# Point mutations in a minibinder against a bacterial DJ-1/PfpI domain-containing protein

The target was a bacterial DJ-1/PfpI domain-containing protein, possibly a single domain of the full protein.

Target sequence: MKLLALLLASLINMQIVNAQGIFTPADPNDAPAGLTYNVPLPPASNPLAFKDKRIAILASHGVQESELTYPYQYLKARGAQIDIVVPAWTSDRILAVSFLRPTLWVTANETFQSAQSKHYDLIVLTGGAWNSTVVRKDDEAIKLIRQNYLAGSLVAAVCSGSQILIDADLASGTQLTGTGSIKVDLVNAGAHFHDVPAMSDGRIITGRGPAEILEFMQAISSKL

Starting sequence of the 63-residue minibinder: SENEEFAERLLDAQLGDQDRLKRIVRKELQKVLAEGGESKKVKEKLVVRAAETLEAVWEAENQ

Structure prediction before any mutation:
């Protein structure tokens, strides 16, 4: 009985994380690096906490791996419905990186344009300098962010993802954080920058970076 | 071609106005384009090569 229970539990965990083939190592000889974290991922105390919540994680090539995979697994374990939403010009999957090194292919299930027919309770803006530069310049991404915010949705941005709030016209007058390298941009856009792990101001939630991704998720959870 | 247009869009997306880095990465992307192959696979190879090239430049400059 215990051996069968251990086998079933192992299969269930693997199926939850990789059942849809969403994360594929960029080097087929590597283990899936983005599925293990230096920051512990706490198990859900309530696996149904977000069962009726719809989440859009916006990303492109160059997304920091853990800033996509950690929110995905955290929210999925709590029953959320998650779309990974990418530019229309990308292929059906995007390349995640750790700093600059390719790590994972991530399978997307929506584009910024096709996602506009949906309502999301939360928009997650991921980091990575390549990624945030792509997303902030995509008119369909900006339209998606703004239409959901104006409809009452939460917008959460981590690391360089906070820079996208400038283009979405959500930074001016907002108390926020992000990676230090974009502080001047945010301040020039009229934001009030705080060097803290995570914070919220109304429906805008921000996180400083991957080392503090749990604090970012906790701030999201308190508002979602 | 379609793949050449994709490669230029990729360079603009990755590097914006950073002309020196774009020239370095473009040179590597031309090698992928010259290999040819199925269009979707060429596009994915272009993405990987762009990332690997930028990583290699960073490593060389931060020794």

The target site included a stretch of loops and strands from Trp89 to Trp105, a loop carrying His61 and Gly62, and the helical residues Trp130, Val134 and Lys137. It offered many aromatic and aliphatic side chains, interspersed with charged ones such as Asp92, Arg93 and Arg101. The starting binder laid helix 1 against target Trp89 and Trp130, while helix 3 ran from Asp92 and Arg93 across Leu95 and Trp105 to Phe99.

Nothing was measured experimentally; all structures and effects on binding were computational predictions. Each candidate was compared with the baseline, meaning the best design up to that point.

## E44Q

E44Q, in helix 3, ranked far lower than the starting design. Binder Glu44 had formed a salt bridge with target Arg93 and rested against Trp105, although it also lay near the like charge of Asp92. Glutamine has a similar size but no charge, and the candidate could not be placed reliably on the target. This suggested that attraction to Arg93 outweighed any repulsion from Asp92.

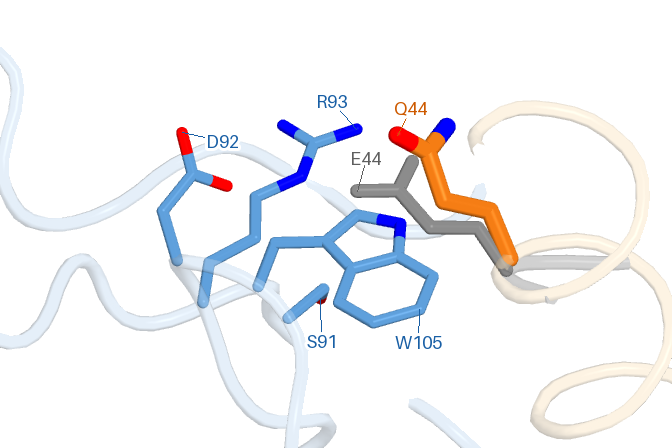
E44Q, overlaid on the earlier design's pose, with the old side chain in gray, the new one in orange and target Asp92, Arg93 and Trp105 in blue. The close-ups each come from a single predicted structure, whose polar contacts are dashed; the discussion ignores those that don't recur across predictions.

## E55L

E55L, farther along helix 3, was predicted to improve binding. Binder Glu55 had lain against target Leu100 and Arg101 without forming a salt bridge. Leucine kept both contacts and added Phe99, so a nonpolar side chain probably suited this patch better. In helix 1, binder Asp12 gained a backbone hydrogen bond to target Lys137, and binder Ala13 gained contact with target Val134. This candidate became the baseline.

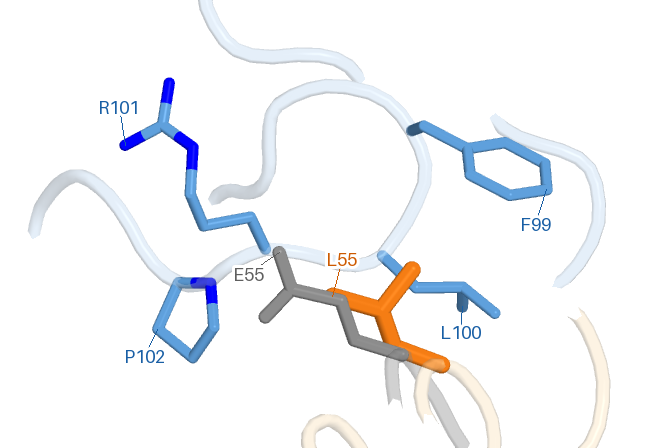
E55L with target Phe99, Leu100, Arg101 and Pro102.

## L55Y

The calculation disfavored L55Y. Tyrosine still touched target Leu100 and Arg101 but lost Phe99. Binder Trp58 picked up target Leu100, while helix 1 lost its backbone hydrogen bonds to target Lys137 and the Ala13 contact with target Val134. The larger, flatter side chain may have fitted less well and shifted the binder. Leu55 was retained.

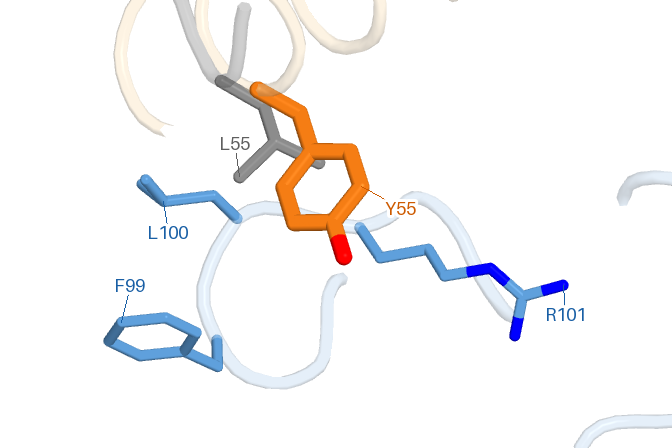
L55Y with target Phe99, Leu100 and Arg101.

## W58Y

W58Y, near the end of helix 3, left predicted binding about the same. Tyrosine lay against target Phe99 as tryptophan had, suggesting that either aromatic ring could supply this contact. The baseline kept Trp58.

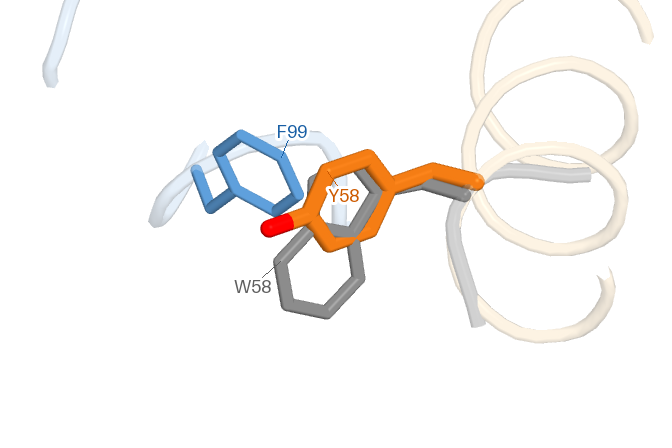
W58Y beside target Phe99.

## E44G

E44G was predicted to impair binding severely. Glycine removed the side chain that had paired with target Arg93 and touched Trp105, and it also tends to weaken helices. No dependable bound arrangement emerged, so new contacts could not be assessed, and the mutation was dropped.

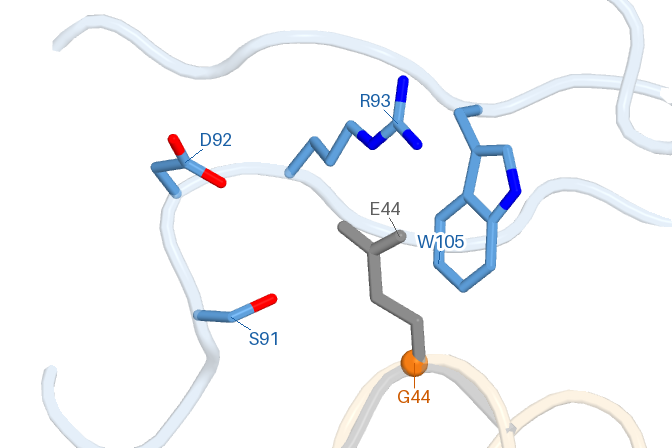
E44G, overlaid on the earlier design's pose, with target Asp92, Arg93 and Trp105.

## E44Y

The E44Y candidate was expected to be a much weaker binder, and its position on the target was uncertain. Tyrosine could in principle pack against target Trp105, but it could not replace the charge pairing with Arg93. Aromatic surface appeared to be no substitute for the carboxylate, and Glu44 stayed.

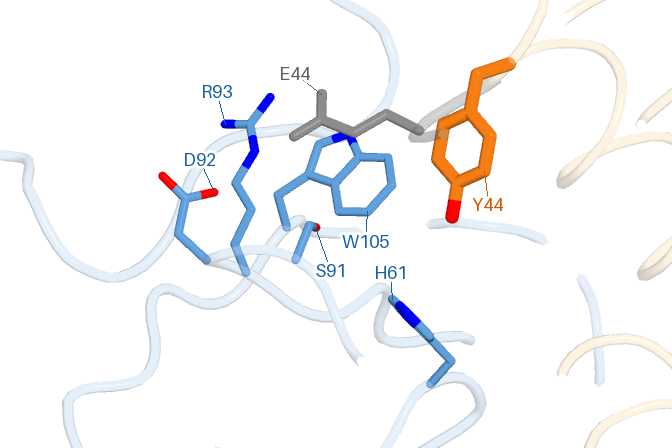
E44Y, overlaid on the earlier design's pose, with target His61, Asp92, Arg93 and Trp105.

## L10E

L10E, in helix 1, was predicted to destabilize the complex greatly. Both leucine and glutamate contacted target Trp89, but the backbone hydrogen bonds from binder Asp12 and Ala13 to target Lys137 disappeared. Partly burying a carboxylate against an indole ring costs hydration, which may have unsettled this helix. The baseline retained Leu10.

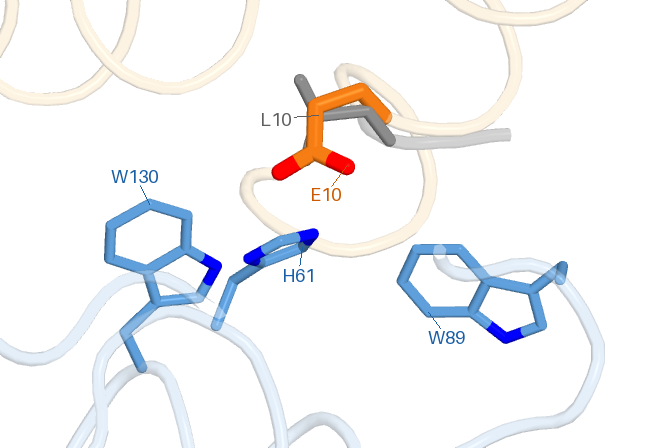
L10E with target His61, Trp89 and Trp130.

## V47M

V47M, in helix 3, ranked far lower than the baseline. Binder Val47 had nestled among target His61, Leu95 and Trp105, and methionine lost the Leu95 contact. New packing of binder Leu10 on target His61 and binder Lys40 on target Asp92 did not compensate, nor did the separation of binder Glu44 from Asp92. The site probably suited compact, branched valine better than a long, flexible chain, and Val47 was kept.

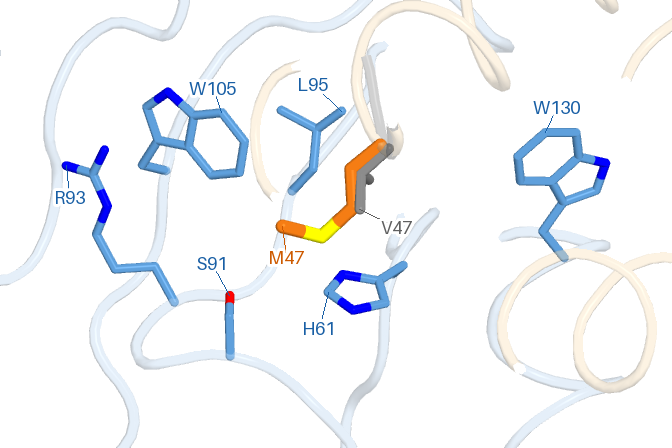
V47M with target His61, Leu95, Trp105 and Trp130.

## R9L

R9L, in helix 1, made little difference to the ranking. Arginine had lain against target Trp89, whereas leucine only grazed it. That particular contact therefore seemed to contribute little, and the mutation was not carried forward.

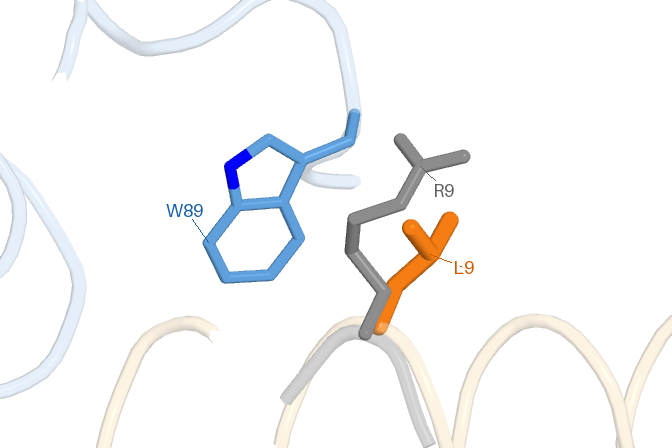
R9L beside target Trp89.

## E44I

E44I was strongly disfavored by the calculation, which gave no trustworthy placement for the binder. Isoleucine offered nonpolar surface to target Trp105 but no charge for Arg93. Glutamine, glycine, tyrosine and isoleucine differ widely in size and polarity, so the lost negative charge was the simplest explanation for their shared outcome. Glu44 remained.

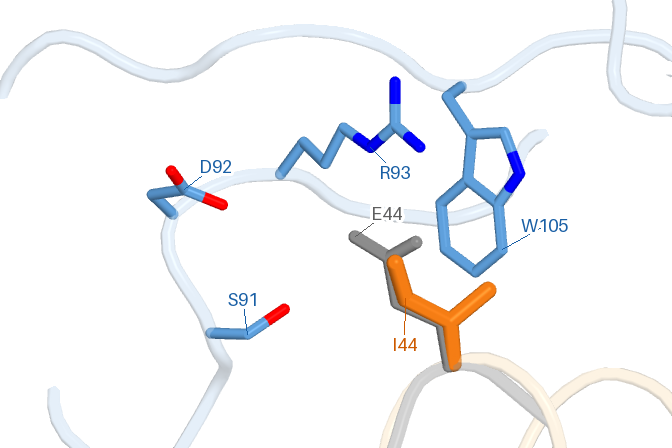
E44I, overlaid on the earlier design's pose, with target Asp92, Arg93 and Trp105.

## A51F

A51F, in the middle of helix 3, was predicted to stabilize the complex. In the baseline, alanine had reached only target Pro102 and Trp130. Phenylalanine gave up Pro102, kept Trp130 and extended to His61, Gly62, Leu95, Val97 and Leu100, apparently filling a largely nonpolar hollow that alanine had left open.

Binder Gln14 also gained a hydrogen bond to the backbone of target His61, and binder Leu54 met target Leu100, although the backbone hydrogen bond from binder Asp12 to target Lys137 was lost. The candidate, carrying E55L and A51F, became the baseline.

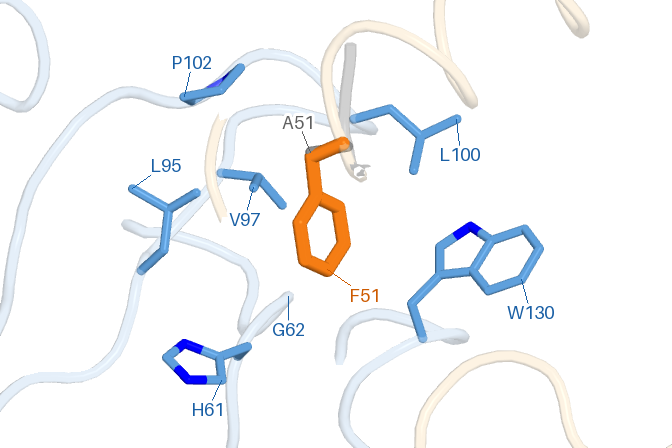
A51F with target His61, Gly62, Leu95, Val97, Leu100, Pro102 and Trp130.

## W58Y with Phe51 present

On the new baseline, W58Y again ranked about level. Either ring contacted target Phe99. A salt bridge appeared between binder Glu59 and target Arg101 but brought no evident benefit, and Trp58 was retained.

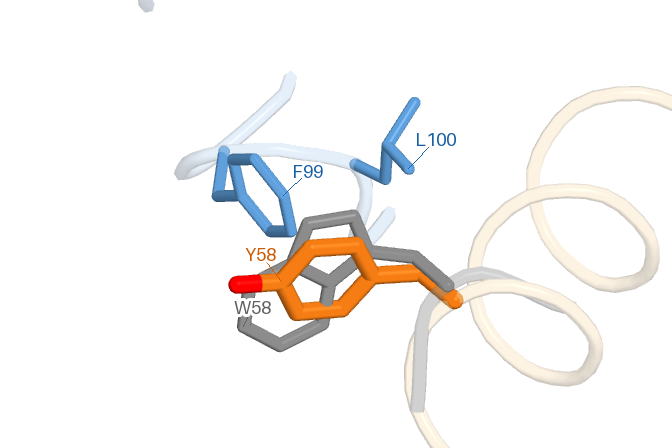
W58Y with target Phe99 and Leu100.

## A13P

A13P, in helix 1, was predicted to impair binding. Alanine had touched target Trp89 and Val134 and made a backbone hydrogen bond to Lys137; proline kept only Val134. Binder Gln14 lost its hydrogen bond to target His61, binder Phe51 exchanged target Leu95 for Pro102, and binder Glu59 paired with target Arg101. Proline lacks an amide hydrogen and restricts the backbone, so it probably distorted this part of the helix. Ala13 stayed.

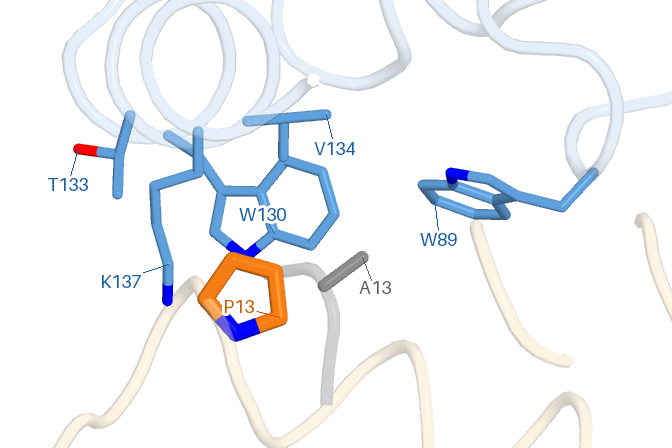
A13P with target Trp89, Trp130, Val134 and Lys137.

## E59D

E59D, near the end of helix 3, was essentially neutral in the calculation. Neither glutamate nor the shorter aspartate held a persistent contact with the target, consistent with a peripheral position. The baseline was unchanged.

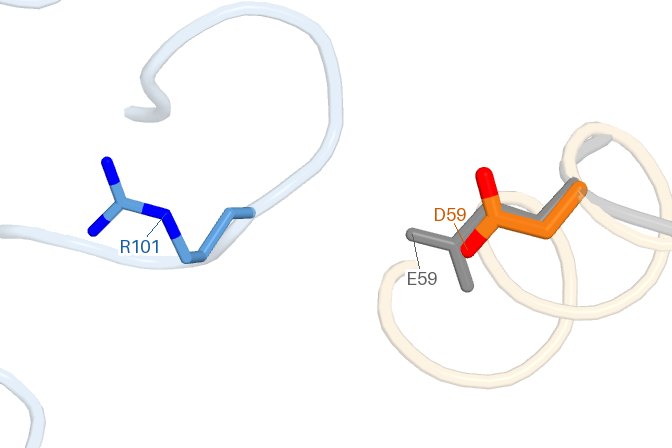
E59D with target Arg101.

## F6Y

The F6Y candidate was expected to bind about as well as the baseline. Tyrosine preserved the helix 1 contact with target Trp89, added packing on Thr90, and formed hydrogen bonds to His61 and the Thr90 backbone. The added contacts did not explain the unchanged ranking, although such bonds may merely replace those made with water. Phe6 was kept.

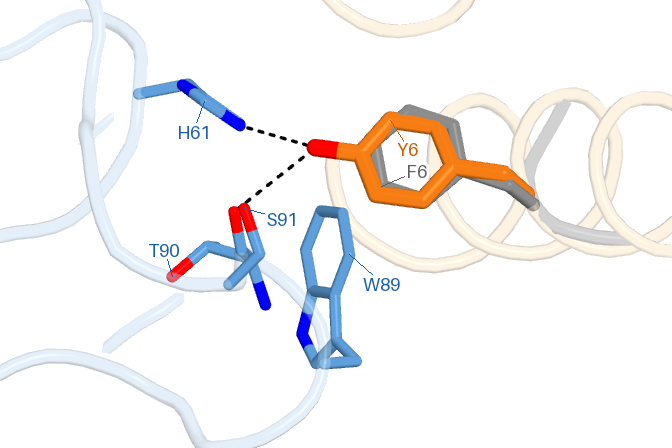
F6Y with target His61, Trp89 and Thr90.

## F51L

F51L ranked far lower. Leucine retained target Leu95 and Trp130 and touched Pro102, but no longer reached His61, Gly62, Val97 or Leu100. The hydrogen bond from binder Gln14 to target His61 and the contact of binder Leu54 with target Leu100 also disappeared. New polar links from binder Asp12 and Glu59 to target Lys137 and Arg101, respectively, did not offset these losses. The hollow appeared to need the reach and shape of the ring as well as its hydrophobicity, and Phe51 remained.

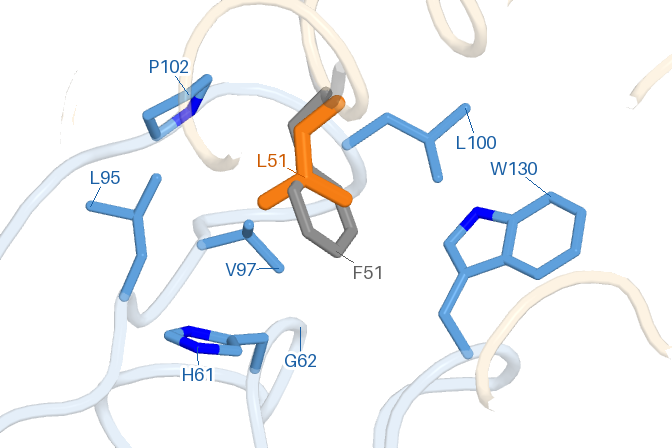
F51L with target His61, Gly62, Leu95, Val97, Leu100, Pro102 and Trp130.

## Final design and preferences of the target

The best design carried E55L and A51F. It ranked far higher than the starting design, and its interface was predicted with confidence.

Final sequence: SENEEFAERLLDAQLGDQDRLKRIVRKELQKVLAEGGESKKVKEKLVVRAFETLLAVWEAENQ

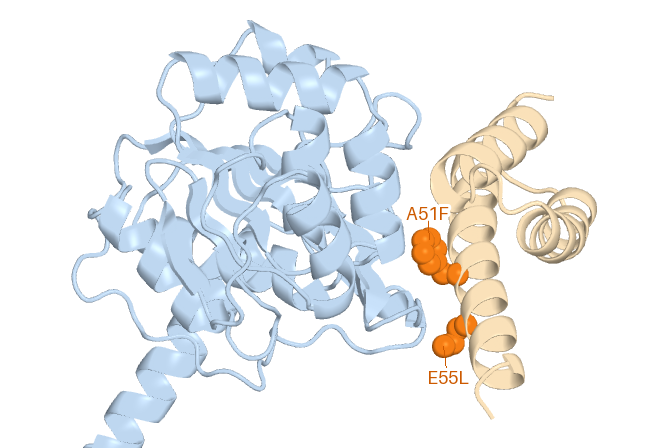
The final complex, with the target in pale blue, the binder in pale orange and the mutated side chains, Phe51 and Leu55, as orange spheres.

The predictions favored a closely fitted nonpolar face on binder helix 3. They preferred phenylalanine at position 51, reaching among target His61, Leu95, Val97, Leu100 and Trp130; leucine at 55, against target Phe99 and Leu100; and compact valine at 47, against target Leu95 and Trp105. Beside this face they strongly favored glutamate at 44, paired with target Arg93. On helix 1, they preferred leucine at 10 against target Trp89 and alanine at 13, whose backbone bonded to target Lys137.

The changes to avoid, by these predictions, were loss of the charge at binder position 44, a carboxylate at 10, proline at 13, methionine at 47, tyrosine at 55 and a smaller aliphatic side chain at 51. Tyrosine at 6 or 58, leucine at 9 and aspartate at 59 were tolerated without gain. Both predicted improvements came with better nonpolar packing along helix 3, whereas extra polar contacts did not reliably help.